# Replacements in a minibinder against a DUF1203 domain protein

The surface this binder covers is made of a β-strand, a neighbouring helix with acidic and nonpolar side chains, and the loops beside them. It belongs to a DUF1203 domain-containing protein from Paremcibacter congregatus. All structures and effects on binding described here come from prediction, not from laboratory tests.

Target sequence: MRRQQMSFIFNALDDREFSHLYGLSDAELAAQGVVTRIADSPSFPCRVTLEGARIGERVLLLNHTHLDVNSPYRASYAIYVRDGAKTRRLAPGELPDYLQNAQIALRAFDRKALLVAYQLTPGSDAHDYLDEMLAQPEVAHVDVHFAGPGCYFGRVTRCP

Starting binder, 63 residues: VRAQVEAIVRRLGARLRAWIMRPNRDPRRPGPTPRATVLADDPERARRALAAVPGVEVDVRLR

Structure prediction before any mutation:
Amino acid sequence: MRRQQMSFIFNALDDREFSHLYGLSDAELAAQGVVTRIADSPSFPCRVTLEGARIGERVLLLNHTHLDVNSPYRASYAIYVRDGAKTRRLAPGELPDYLQNAQIALRAFDRKALLVAYQLTPGSDAHDYLDEMLAQPEVAHVDVHFAGPGCYFGRVTRCP
Amino acid sequence: VRAQVEAIVRRLGARLRAWIMRPNRDPRRPGPTPRATVLADDPERARRALAAVPGVEVDVRLR
Repeated sequence: MRRQQMSFIFNALDDREFSHLYGLSDAELAAQGVVTRIADSPSFPCRVTLEGARIGERVLLLNHTHLDVNSPYRASYAIYVRDGAKTRRLAPGELPDYLQNAQIALRAFDRKALLVAYQLTPGSDAHDYLDEMLAQPEVAHVDVHFAGPGCYFGRVTRCP
Repeated sequence: VRAQVEAIVRRLGARLRAWIMRPNRDPRRPGPTPRATVLADDPERARRALAAVPGVEVDVRLR
């Protein structure tokens, strides 16, 4: 299919960024500005596994700087990470199932981290949008946010 | 503008693959400049039909 000719990688966050937090008590986490929650619905999407937490799972709510560059678009936002999460590695052209029924914002940035393209879309349409955005040579990456709450979910780059 | 493109695409049996917004780079126009990617069985016919729609950059490809 044409999708496989214009491949990309959907990147989860690296679990090594958060592993020092795993298994800490609520008090120890609070000392570092991390809030703990017990997932009571599917609405706890982990940015490391790219899946919603299971009901009853402990999740960490923490501030993450997803665009940590010298740009007007420098940005941080609260994200969930499942306690003990291991980085999910997706195949070229694969998108996390979690996005299928979500409304998402696609934000394409150039190598100076300036915004060069964007769209709101159902996640079910995301593959075509990502192909088209990443076909533009000025696009270095596309960040995926949830359209309503605005939080970062993952980053898409071209396959080498 | 998008509704006009969608109507033409539907009439031709083509497919709108993507509608992408871009920050405005044309000093003559205030606002985002959309880009549409259209897949068509007859790209030349689709290009002619879509040429009349102002305010959008259209890329037509073979379906």

At the start, the binder's first strand runs along the target's V116–Q119 strand and against its D128–M133 helix. Each candidate makes one replacement in the parent, meaning the best design so far, and is compared with it.

## Candidate 1: P23I

The predicted effect of P23I on binding is an improvement. Binder P23, in the loop after the first strand, rests against target L115, V116 and Y118. Isoleucine keeps these contacts and adds a backbone hydrogen bond with V116. Proline has no amide hydrogen to donate, so replacing it probably lets the strand pairing extend. Elsewhere, binder R22 gains a salt bridge to target E138, and binder T37 loses its hydrogen bond to target E132. P23I is carried forward.

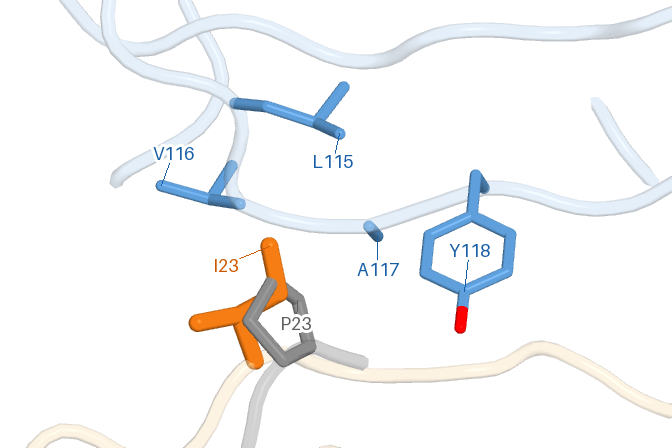
P23I beside target L115, V116, A117 and Y118, with the old side chain gray, the new one orange and target residues blue. Here and below, any dashes link polar atoms that lie close in one sampled model; the text follows the consensus of the predictions, so the two can differ.

## Candidate 2: M21I

M21I is expected to leave affinity about where it is. Both residues pair backbone to backbone with target Y118 and lie against it, though binder P32 loses its contact with that tyrosine. Isoleucine seems to do the same job as methionine, and the parent stays.

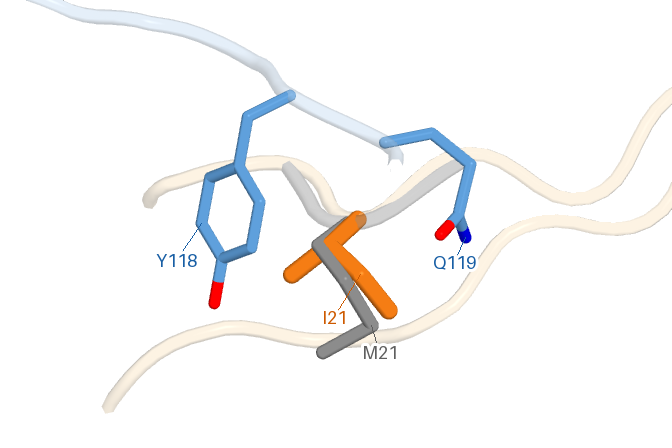
M21I with target Y118 and Q119.

## Candidate 3: R2D

Predicted affinity after R2D turns out far lower. R2, in the binder's first helix, only grazes target Q119 and Y129, yet with aspartate the binder has no reliable placement. So light a contact does not explain the loss, although reversing a charge near an acidic surface might.

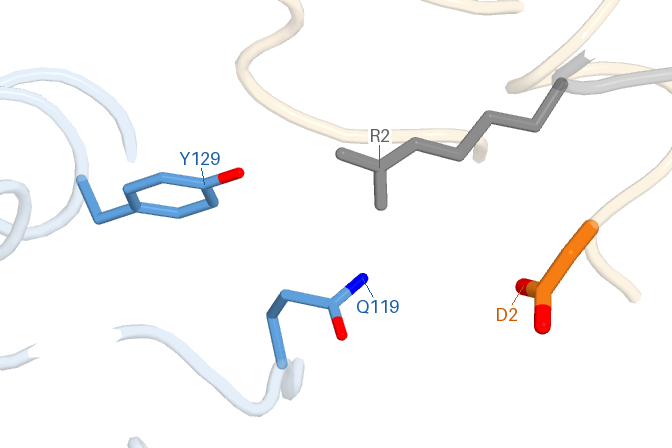
R2D laid onto the parent's pose, with target Q119 and Y129.

## Candidate 4: R2W

The computed effect of R2W is a reduction in binding. Tryptophan makes no lasting contact with the target, giving up arginine's faint ones. Both results at this position fit a long-range electrostatic role, in which removing the positive charge costs something and reversing it costs more.

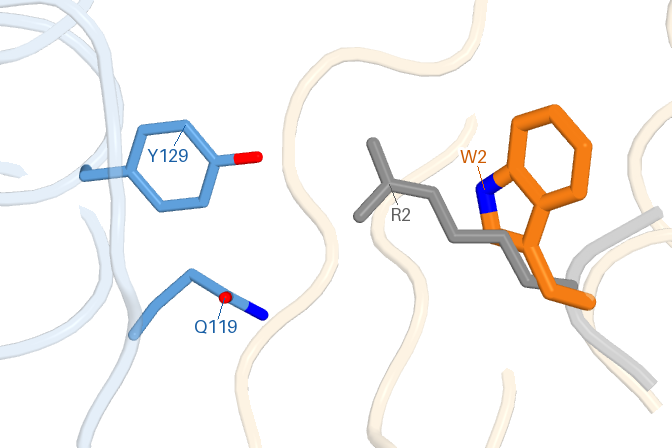
R2W with target Q119 and Y129.

## Candidate 5: R61P

R61P is expected to lower affinity. From the binder's third strand, R61 forms a salt bridge with target E132, whereas proline only brushes target R3. The lost charge pair is the likely cause, and proline is also a poor fit for most strands.

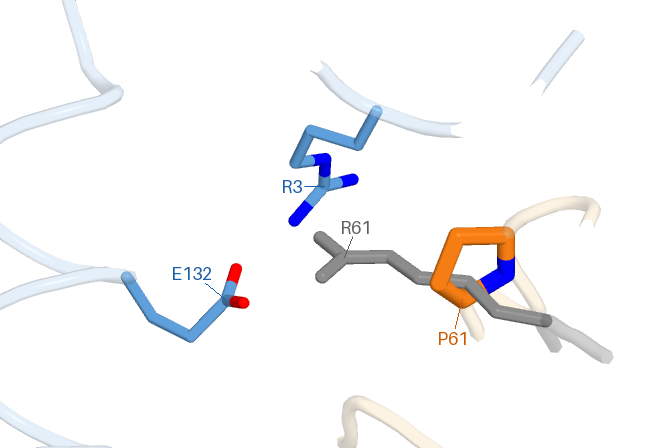
R61P with target R3 and E132.

## Candidate 6: R17Q

Modelled affinity following R17Q is far lower. R17, on the binder's first strand, forms salt bridges with target D128, D131 and E132. Glutamine still lies against D128 but has no charge to offer this acidic cluster, which probably explains the drop. Binder R35 picks up a salt bridge to E132, evidently not enough, and binder P32 leaves target Y118.

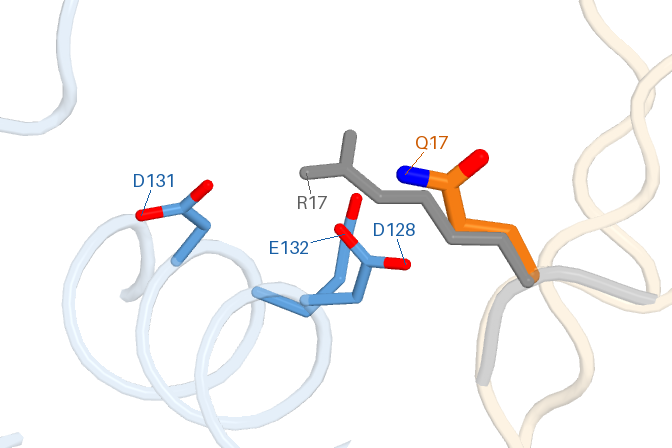
R17Q with target D128, D131 and E132.

## Candidate 7: I20V

Against the parent, I20V brings a large predicted reduction in binding. I20 projects from the binder's first strand onto target Y129, E132 and M133. With valine, no dependable pose emerges. It is just one methylene smaller, which suggests that a close fit matters here.

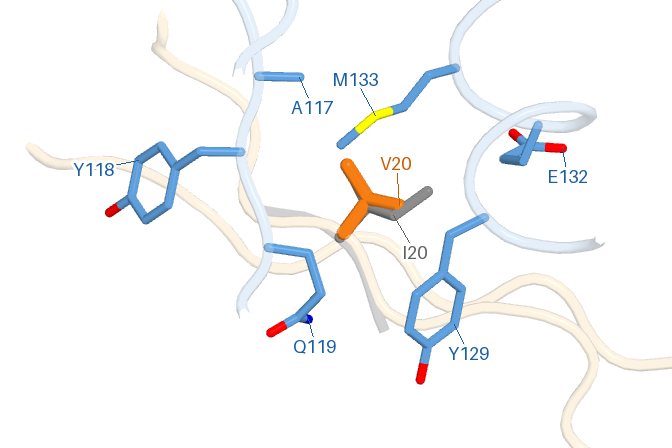
I20V with target A117, Y118, Q119, Y129, E132 and M133.

## Candidate 8: R35M

R35M is expected to leave affinity essentially intact. In the parent, R35 on the binder's second strand has no persistent target contact. Methionine reaches target Q136, but this added contact brings no clear benefit, and the replacement is not kept.

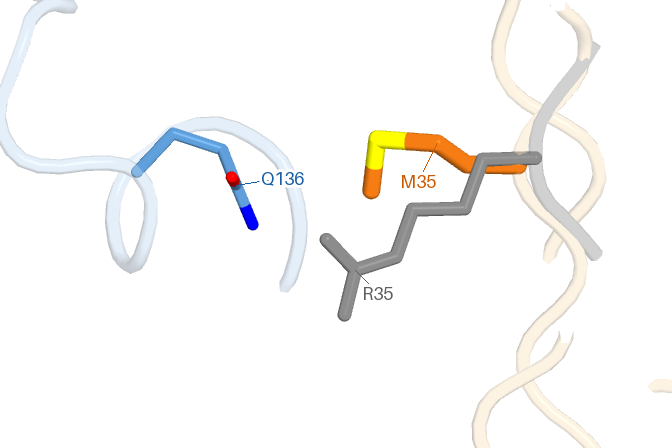
R35M with target Q136.

## Candidate 9: R22W

Predicted affinity following R22W turns out higher. R22, late in the binder's first strand, forms a salt bridge with target E138. Tryptophan gives that up and settles against target A117, M133, Q136 and V139, while binder I20 loses contact with target E132. Covering this largely nonpolar patch with a broad ring appears to be worth more than the charge pair. The parent is now P23I/R22W.

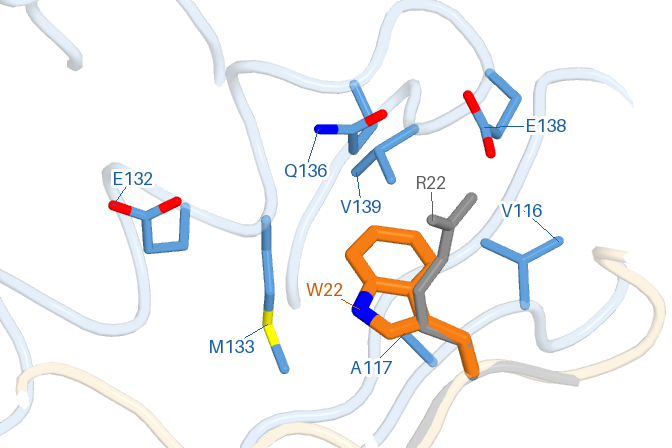
R22W with target V116, A117, E132, M133, Q136, E138 and V139.

## Candidate 10: R15I

The modelled effect of R15I is a large reduction in binding. R15, early in the binder's first strand, pairs with the carboxylate of target D128. Isoleucine cannot do so, and the binder's position becomes uncertain. This salt bridge may anchor that end of the strand.

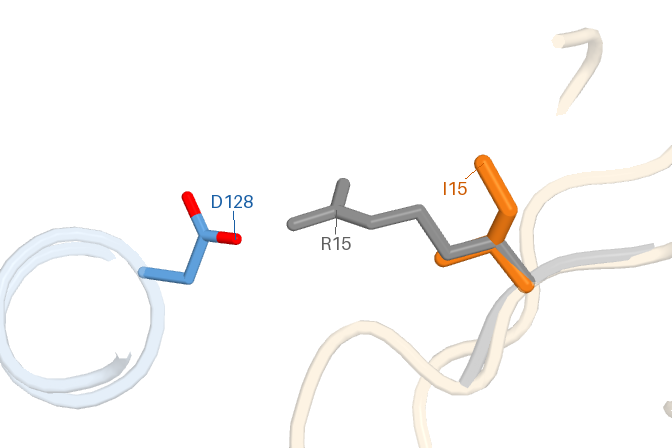
R15I laid onto the parent's pose, with target D128.

## Candidate 11: I20K

I20K is expected to lower affinity sharply. In this parent, I20 sits against target Y129 and M133, and with lysine no convincing complex forms. Acidic residues lie close by, but the spot itself seems to need a well-fitted nonpolar group, and burying a charge there would be costly.

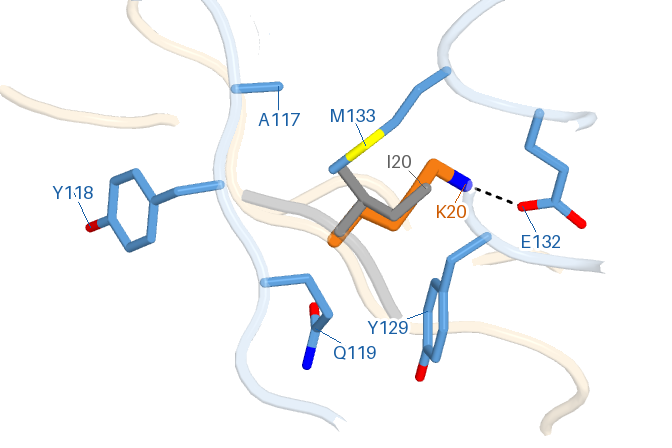
I20K with target A117, Y118, Q119, Y129, E132 and M133.

## Candidate 12: M21I

On the P23I/R22W parent, computed affinity following M21I is far lower. Isoleucine still touches target Y118, but the backbone hydrogen bond is gone and the binder shifts. Binder R15 loses its salt bridge to target D128, and binder R17 loses those to D131 and E132. Binder R35 moves onto E132 and forms its own. The same replacement was neutral before W22 arrived, so its effect may depend on its neighbours.

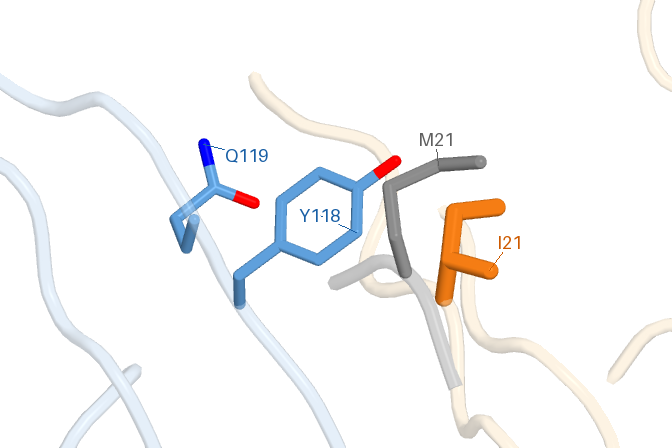
M21I with target Y118 and Q119.

## Candidate 13: R17H

The predicted effect of R17H is a steep reduction in binding. Arginine's salt bridges to target D128, D131 and E132 give way to a model with no settled pose. Histidine is shorter and mostly uncharged at neutral pH. As with glutamine, the inference is that this cluster calls for a long, positive side chain.

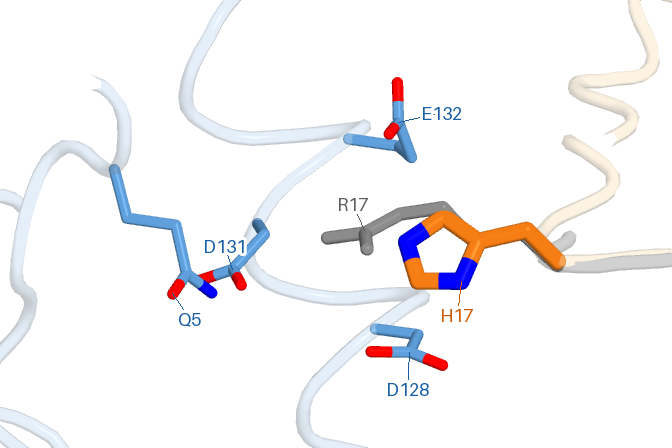
R17H laid onto the parent's pose, with target Q5, D128, D131 and E132.

## Candidate 14: I20V

On the current parent, I20V is expected to lower affinity, though less drastically than before. This time the binder stays docked, and valine touches target Y129 and M133 just as isoleucine does. The contacts alone do not account for the loss, but the smaller side chain may fill the space less well.

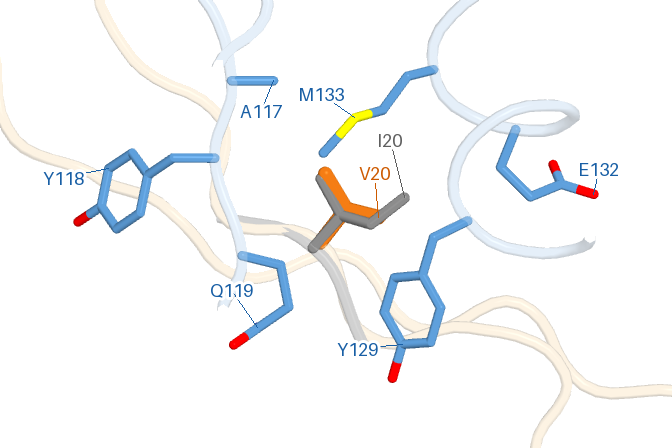
I20V with target A117, Y118, Q119, Y129, E132 and M133.

## Candidate 15: W19Y

Modelled affinity following W19Y turns out higher. With either ring, the backbone at this first-strand position hydrogen bonds to target Q119 and Y129. The visible change is next door, where binder I20 regains contact with target E132. The smaller ring may let the strand sit closer, though the contacts give no firm explanation. The parent becomes P23I/R22W/W19Y.

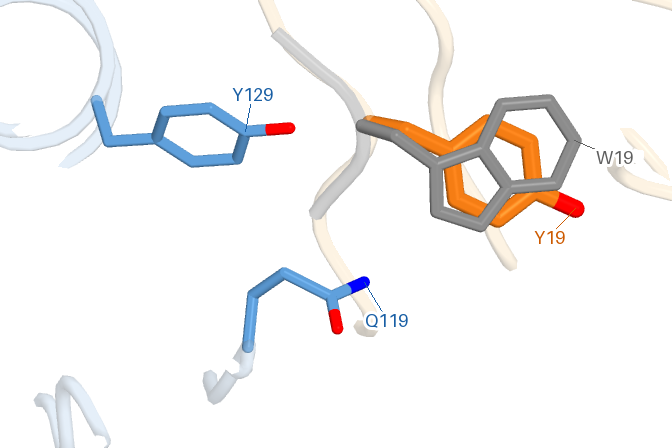
W19Y with target Q119 and Y129.

## Candidate 16: A18R

The computed effect of A18R is a large reduction in binding. A18, on the binder's first strand, tucks its methyl group against target Y129 and E132. With arginine, the binder cannot be placed with confidence. There is probably too little room for it, however attractive the nearby acids might be.

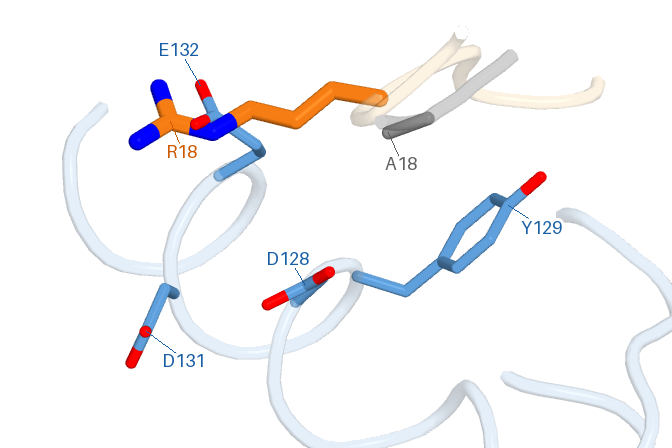
A18R laid onto the parent's pose, with target D128, Y129, D131 and E132.

## Candidate 17: M21I

With Y19 in place, M21I is expected to leave affinity roughly unchanged. Isoleucine keeps both the backbone hydrogen bond and the packing with target Y118, so W22 does not by itself rule out this replacement. Across these parents, M21I is neutral when that bond survives and harmful when it breaks and the pose shifts. Methionine stays.

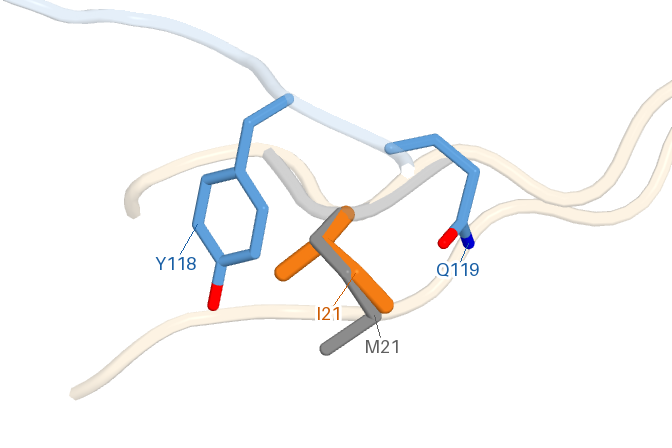
M21I with target Y118 and Q119.

## The resulting design

The best design overall is W19Y/R22W/P23I. It is predicted to bind far better than the starting binder, with a confidently modelled interface. In that model, binder W22 also reaches target V116, binder N24 hydrogen bonds to the backbone of target L115, and binder R25 forms a salt bridge with target E138.

Final binder sequence: VRAQVEAIVRRLGARLRAYIMWINRDPRRPGPTPRATVLADDPERARRALAAVPGVEVDVRLR

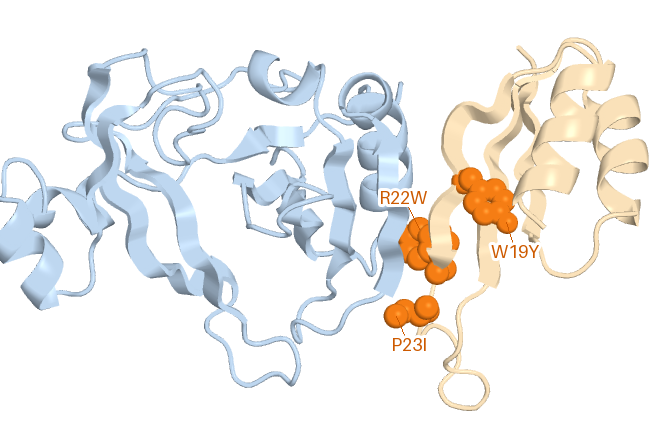
The whole final complex, with the target pale blue, the binder pale orange and the side chains that differ from the start as orange spheres.

## What this target wants from a binder

The predictions favor a binder strand that pairs with the target's strand while presenting both charged and nonpolar groups to its helix. The acidic cluster of target D128, D131 and E132 is best met by arginines at binder positions 15, 17 and 61. Arginine is also preferred at binder position 2, despite its slight contact.

Against target Y129 and M133, the fit appears tight, favoring a small alanine at binder position 18 and isoleucine at 20. The patch around target A117, M133, Q136 and V139 suits a large aromatic such as tryptophan at binder position 22. Along the target's strand, the models favor tyrosine over tryptophan at binder position 19, a nonpolar residue at 21 that preserves the backbone bond to target Y118, and isoleucine at 23, whose backbone can bond to target V116.

The predictions argue against removing the positive charges that face the acidic cluster, putting an acid at binder position 2, crowding position 18, shrinking or charging position 20, and placing proline at 23 or 61.